# Nanobody mutations against endoribonuclease YbeY

The target is endoribonuclease YbeY from a Pseudobdellovibrionaceae bacterium.

Target sequence: MQALVVNHSIVRINSKNIQNILDYIVKFLVQKKALKNVKKLRKSEVTLVFISAARMKAMNFKYREKNYATDILSFEPSSADSLGDLVLCPSVLKKQAKQNGHSLDYEILYMLIHGLLHLLGYDHENSLAAEKKMFGLQDRLFSQLTEAKINLHLTHVNRRRSQ

Starting nanobody, numbered sequentially along the chain: QVQLQESGGGLVQPGGSLRLSCAASGDVSNILAVGWYRQSPGKQRELVATILASGSTYHVYSVKGRFTISRENAKNAWYLQMNSLKPEDTGVYYCHAEYYSDSDSWGQGTQVTVSS

Predicted structure:
């Protein structure tokens, strides 16, 4: 799976480390027999878009009628070679990371896992069983990635107070 | 910011088809998404469909399977293919550009009328 990173936020994003994480997630899902078409998935592209809180608020109102900036939105693909888009808001994720006692990198990791499982259809049924399956996979992936000695340095902290 | 011009509206019978076009003049590189909105008689303007710069699409439930948004990069043009049209699809259709910045652009609209 190829990651295309489009960054329109003030947070610097390490696309190579994101790609390595996506490769790990695909390998994990293959091993769990959670995917039906591995060859297609390995050739697919996912687009990761990082935006401001103001733009996220506008998008979240447009698509969900919610008048606040959310952490992530997902968009289904228009082509067979695409898995779709994940649109992320680093400023919201920073606040969530602080509230949760995590680094921004760990919060982005969690959101990437969550967003990818959503694009793969794990929460489309909106059932209690589907929700538990999705959260179970999400927690296992997060735990294994944090233990795997893979480089999880996903962001470059800007110390110059760019706003 | 771009200037947006819609075309392709008109009168069509129920079950018919139309293709709307939206052409942009100016620099499109800062466009995050292009969408189609419609305003039916007596109603507020509502989202119909969106296409992101990546090509990913969103269609509201009422048009899913009947309408298809698309993009032609070489012409800086966006299209809404409308099939199986119903009288409730009648309205003014607007092209909308959403930028990565906190600004937007709107077209002037094109009338679609579905009646027997």
């Amino acid at each position: 799976m190829q990651a295309l990173v489009v960054n329109h936020s003030i947070v610097r994003i390490n696309s190579k480390n994101i790609q390595n994480i996506l490769d790990y997630i695909v390998k994990f899902l293959v091993q769990k027999k959670a995917l039906k078409n591995v060859k297609k998935l390995r050739k697919s592209e996912v687009t990761l878009v990082f935006i401001s809180a103001a733009r996220m608020k506008a998008m979240n109102f447009k698509y969900r009628e919610k008048n606040y900036a959310t952490d992530i939105l997902s968009f289904e693909p228009s082509s067979a070679d695409s898995l779709g888009d994940l649109v992320l808001c680093p400023s919201v994720l920073k606040k969530q990371a602080k509230q949760n006692g995590h680094s921004l990198d760990y919060e982005i990791l969690y959101m990437l896992i969550h967003g990818l499982l959503h694009l793969l259809g794990y929460d489309h049924e909106n059932s209690l069983a589907a929700e538990k399956k999705m959260f179970g996979l999400q927690d296992r992936l997060f735990s294994q990635l944090t233990e795997a000695k893979i480089n999880l340095h996903l962001t470059h902290v800007n110390r110059r107070r760019s706003q | 910011q771009v200037q947006l011009q819609e075309s392709g509206g008109g009168l069509v019978q129920p079950g018919g088809s139309l293709r709307l076009s939206c052409a942009a003049s100016g620099d499109v590189s800062n466009i995050l998404a292009v969408g189609w909105y419609r305003q039916s008689p007596g109603k507020q303007r509502e989202l119909v469909a969106t296409i992101l710069a990546s090509g990913s699409t969103y269609h509201v439930y009422s048009v899913k399977g009947r309408f298809t948004i698309s993009r032609e990069n070489a012409k800086n043009a966006w299209y809404l293919q409308m099939n199986s049209l119903k009288p409730e699809d009648t309205g003014v259709y607007y092209c909308h550009a959403e930028y990565y910045s906190d600004s937007d652009s709107w077209g002037q609209g094109t009338q679609v009328t579905v009646s027997s």

All structures and binding effects described here come from computational prediction, not from experiments at the bench.

## Step 1: Y100->F

Y100->F, in the nanobody's CDR3, is a large predicted loss against the starting design, our initial reference. The tyrosine rests against target H8, and phenylalanine keeps that contact while adding V6. Nanobody E98 also shifts its packing from target R55 to K62. These contacts don't explain why removing a hydroxyl costs so much.

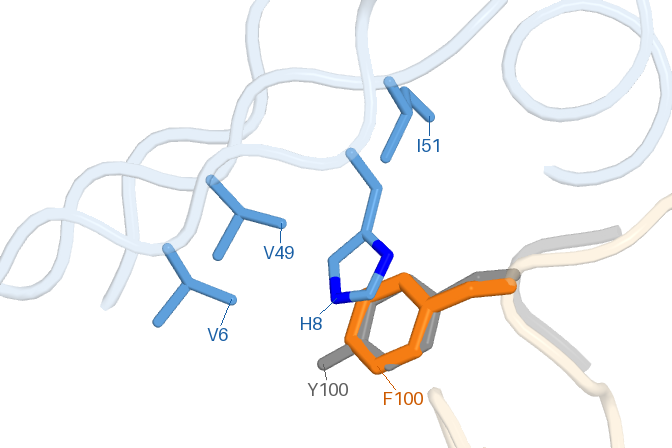
Y100->F near target V6, H8, V49 and I51, with the old side chain gray, the new one orange and target residues blue. These views use one predicted model apiece and draw its polar contacts as dashes; some don't hold up in repeat predictions, and the text doesn't count them.

## Step 2: S54->R

With S54->R in CDR2, the design comes out behind in the prediction. Serine sits against target T47 and hydrogen-bonds to target D85. Arginine still touches T47 but loses the hydrogen bond, although nanobody S56 picks up packing on target F75. A positive charge near an aspartate looks attractive, yet this side chain is probably too long to use it.

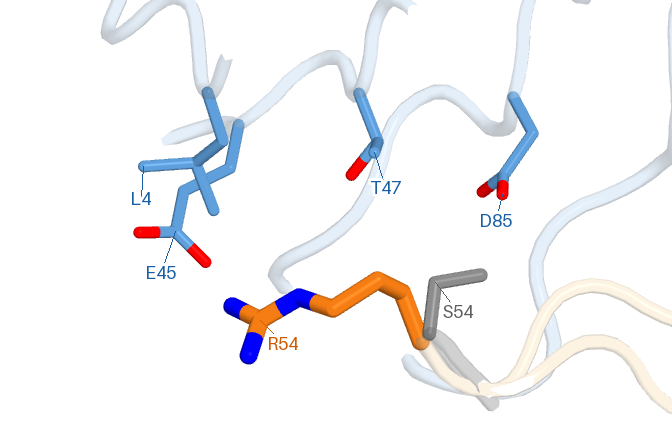
S54->R beside target T47 and D85.

## Step 3: Y99->I

The CDR3 mutation Y99->I is expected to reduce affinity sharply. Y99 hydrogen-bonds to target R55 through its backbone, which isoleucine could do in principle, but the variant cannot be placed reliably on the target. Perhaps the tyrosine supports the loop's shape.

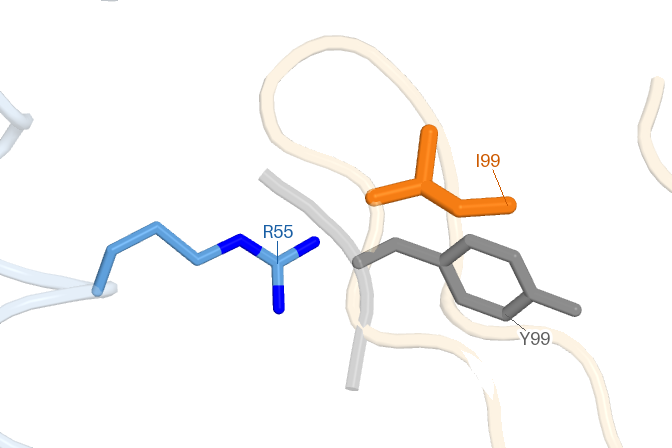
Y99->I with target R55.

## Step 4: E98->V

E98->V, also in CDR3, is far inferior by the score. The glutamate lies against target R55 and forms salt bridges with R55 and K62. With valine, no dependable complex emerges. A short, branched side chain may give up the charge pairing without reaching far enough to offer anything in return.

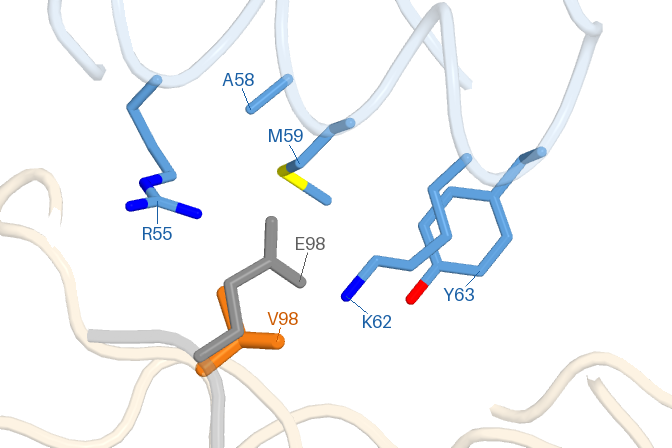
E98->V facing the target helix bearing R55, A58, M59, K62 and Y63.

## Step 5: S56->T and D102->S

Together, S56->T in CDR2 and D102->S in CDR3 give a predicted gain. Threonine keeps the serine's hydrogen bond to target D85 and packs on F75 instead of D85, plausibly helped by its extra methyl. Position 102 trades contact with target A54 for a backbone hydrogen bond to R55. The backbone bond to target S78 also passes from nanobody G55 to T57.

Neither mutation can take the credit alone, and both carry forward into the new reference.

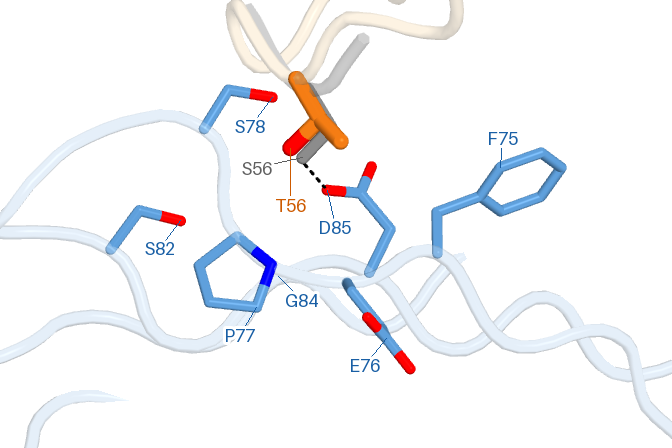
S56->T among target F75, S78 and D85.

## Step 6: S54->I

S54->I falls far behind the reference in the prediction. Isoleucine has no hydroxyl to maintain the bond to target D85, and the binding mode becomes uncertain. Taken with the arginine result, this suggests that the space beside target T47 suits a small hydrogen-bond donor.

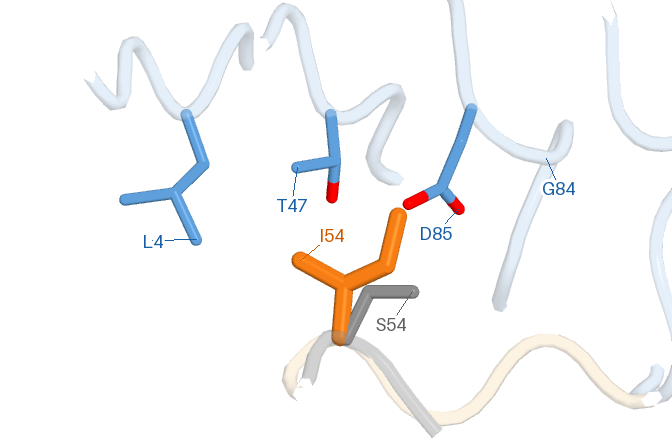
S54->I, laid onto the earlier design's pose, near target T47 and D85.

## Step 7: Y58->L

A large predicted loss follows Y58->L in CDR2. The nanobody's tyrosine packs against target Y63, whereas the leucine variant has no trustworthy placement. Leucine is hydrophobic too, so the broad aromatic ring may be what matters.

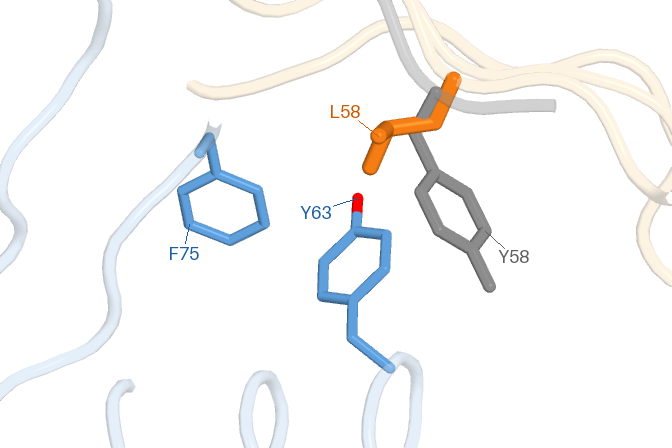
Y58->L next to target Y63 and F75.

## Step 8: A33->D

In CDR1, A33->D is expected to enhance affinity. Alanine only grazes target K62, while aspartate forms a salt bridge with it and accepts a hydrogen bond from target Y63.

There is a trade: nanobody L32 stops packing on R55, and L47 and T50 lose their packing and hydrogen bond, respectively, with K62. A carboxylate that serves both the lysine and the tyrosine apparently outweighs this. D33 joins the reference.

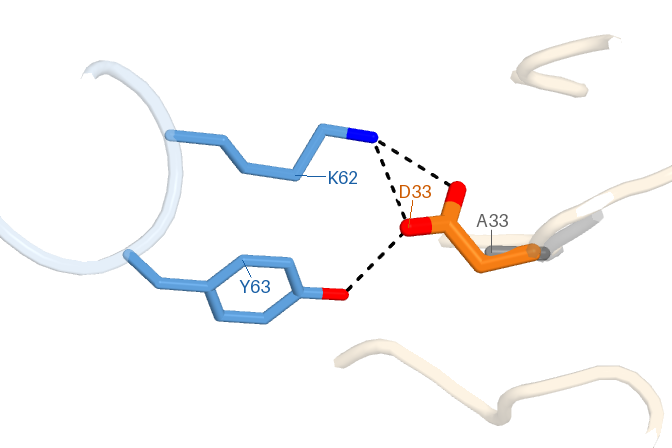
A33->D with target K62 and Y63.

## Step 9: N30->H and S103->Y

Combining N30->H in CDR1 with S103->Y in CDR3 is much inferior by the score. In the reference, N30 only brushes target H8, and S103 has little contact with target R55. The variant yields no convincing complex, and those marginal contacts explain neither the loss nor which mutation causes it.

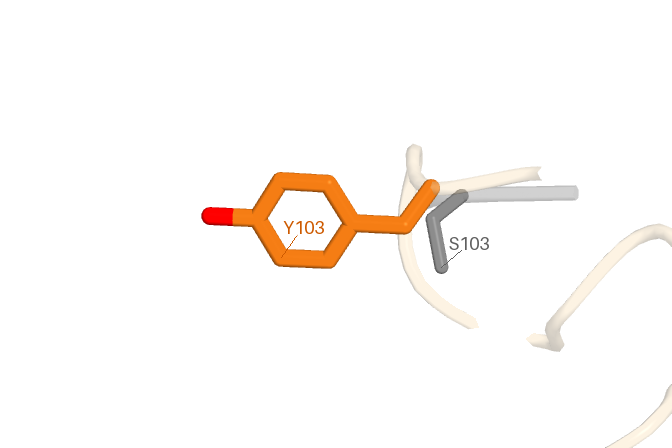
S103->Y, with no target residue close enough to be drawn.

## Step 10: T56->A

T56->A comes out a long way behind in the prediction. It removes the group that hydrogen-bonds to target D85, and the nanobody no longer docks with any certainty. Serine and threonine both make that bond, so the hydroxyl is the likely requirement.

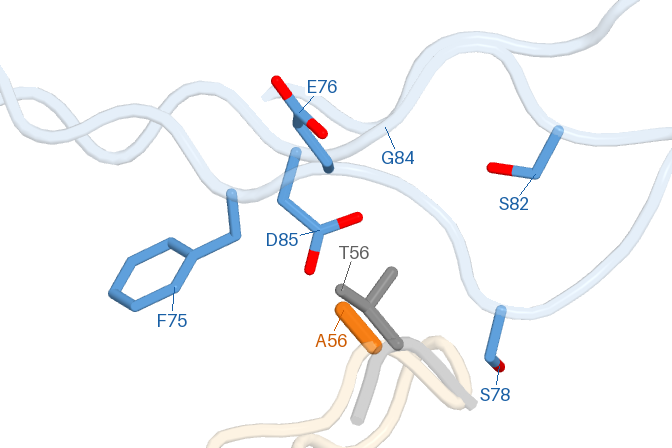
T56->A near target F75, S78 and D85.

## Step 11: Y100->L and S101->W

The CDR3 pair Y100->L and S101->W should, according to the model, reduce affinity greatly. In the current reference, Y100 covers target V6, H8, V49 and I51, and the S101 backbone bonds to target R55. The variant's position is unresolved. Leucine may cover that patch poorly, tryptophan may crowd the loop, or both.

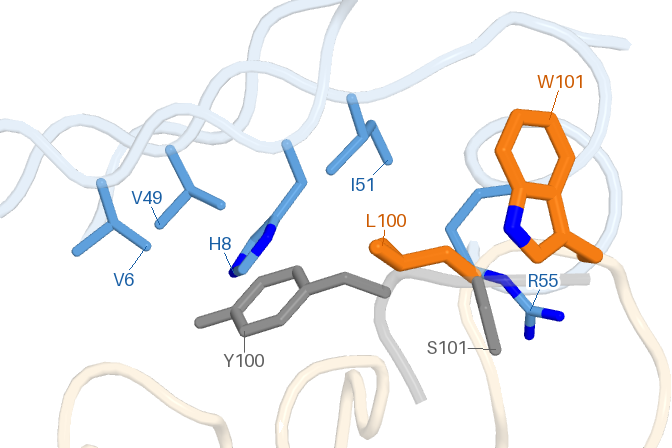
Y100->L and S101->W near target V6, H8, V49, I51 and R55.

## Step 12: D33->A and T56->S

Reverting with D33->A and T56->S produces a predicted loss. Alanine gives up the interactions with target K62 and Y63, while the nanobody L32, L47 and T50 contacts lost in step 8 return. Serine still bonds to target D85, but nanobody T57 loses its backbone bond to S78. The result fits the earlier gains without separating the two positions.

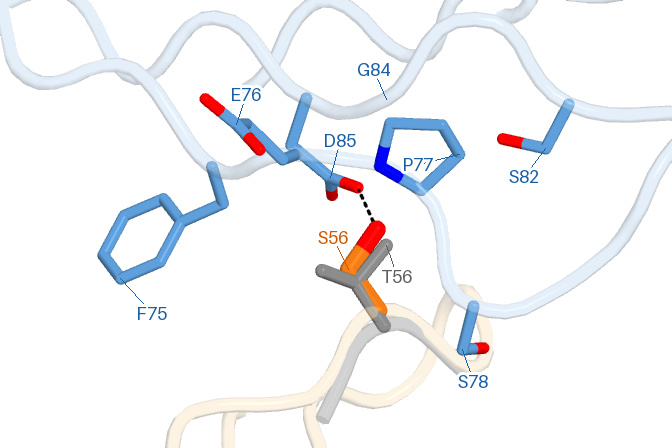
T56->S beside target F75, S78 and D85.

## Step 13: D33->Q and S101->G

D33->Q with S101->G is inferior by the score, and by a wide margin. Glutamine retains the hydrogen bond to target Y63 but, being neutral, cannot form the salt bridge to K62. Glycine keeps the backbone bond to target R55.

New contacts from nanobody L32 to R55, and from Y37 and L47 to K62, don't compensate. The missing charge is a reasonable suspect, though glycine could also loosen CDR3.

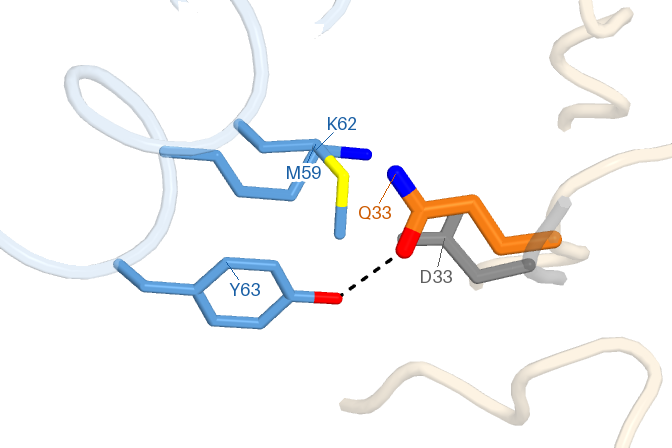
D33->Q facing target M59, K62 and Y63.

## Step 14: N30->L and T57->R

Making N30->L in CDR1 and T57->R in CDR2 brings a steep predicted loss. N30 hardly reaches target H8, and T57 uses its backbone to bond to target S78. The variant has no credible pose, which these contacts don't account for. N30 has changed only alongside other mutations, so its own role stays open.

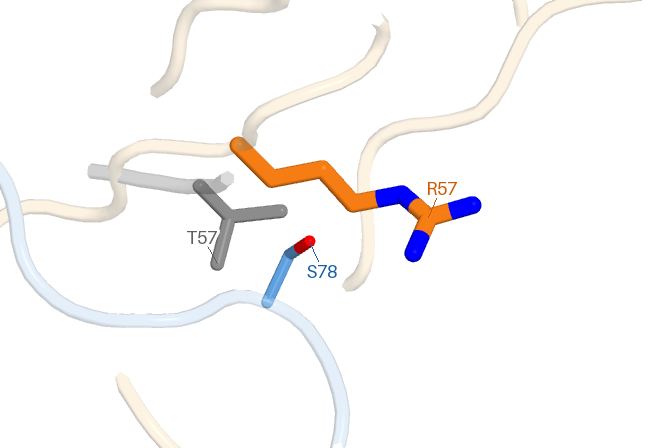
T57->R near target S78.

## Step 15: T50->L

For T50->L in CDR2, the expectation is much reduced affinity. Threonine both packs against and hydrogen-bonds to target Y63. Leucine is bulkier and cannot make that bond, and the modelled complex becomes unreliable. A compact polar residue seems to suit this spot.

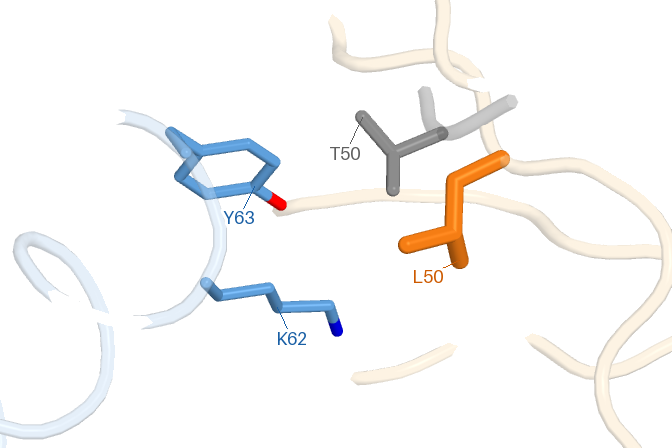
T50->L beside target K62 and Y63.

## Step 16: E98->M

E98->M comes out ahead in the prediction and is kept. Methionine exchanges the salt bridges to target R55 and K62 for packing on A58 and K62. The nanobody's framework residues Y37 and L47 regain packing on K62, and Y99 recovers its backbone bond to R55.

Why would this help when valine did not? Methionine is longer and more flexible, so it can probably lie along the lysine's hydrocarbon stem. D33 also now supplies a negative charge for K62, which may make the glutamate dispensable. Valine was tried without D33, so shape and background cannot be separated.

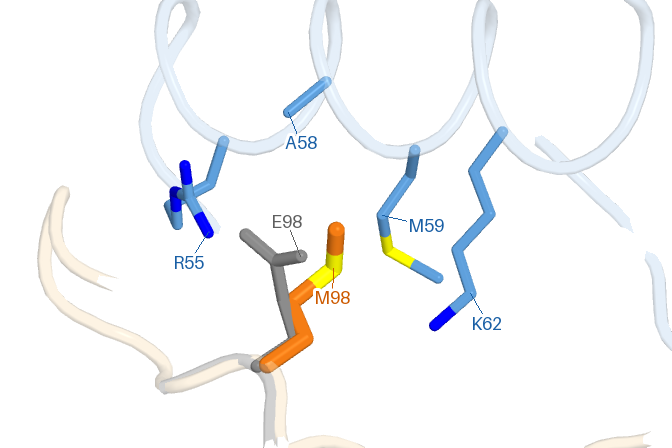
E98->M against target R55, A58, M59 and K62.

## The resulting design

The best design overall carries A33->D, S56->T, E98->M and D102->S. It is far superior to the start by the score, and its interface is predicted with confidence.

Final sequence: QVQLQESGGGLVQPGGSLRLSCAASGDVSNILDVGWYRQSPGKQRELVATILASGTTYHVYSVKGRFTISRENAKNAWYLQMNSLKPEDTGVYYCHAMYYSSSDSWGQGTQVTVSS

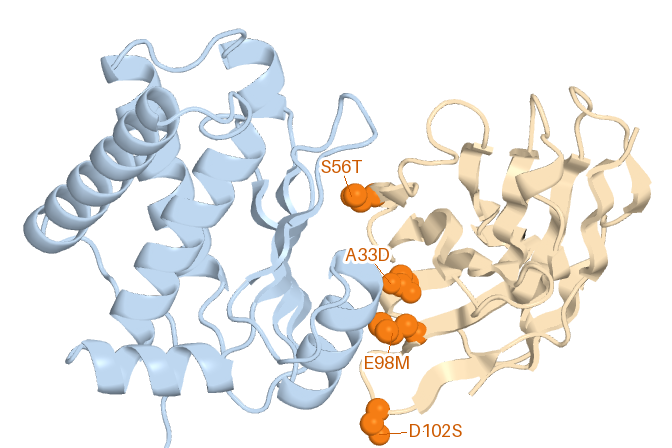
The whole final complex, with the target pale blue, the nanobody pale orange and the side chains that differ from the start as orange spheres.

## What the predictions favor for this target

Around target K62 and Y63, the predictions favor a carboxylate at nanobody position 33, a small hydroxyl-bearing residue at 50 and an aromatic ring at 58. With D33 present, a long, flexible hydrophobic residue at 98 is preferred, joining framework Y37 and L47 against K62.

Target D85 appears to want short hydrogen-bond donors at nanobody positions 54 and 56. S54 also fits against target T47, while T56 and L52 pack on F75.

Target R55 is held by the CDR3 backbone at 99, 101 and 102 and by a salt bridge from D104. Tyrosine is favored over the alternatives tried at 99 and at 100, where it covers target V6 and H8.

The modelled results argue against removing the hydroxyls at 50, 54, 56 or 100, swapping Y58 or Y99 for aliphatic residues, or placing valine at 98. Keeping the charge at 33 also looks prudent. Changes at 30, 57, 101 and 103 lost only in pairs, so treat those positions with caution without assuming that each is essential.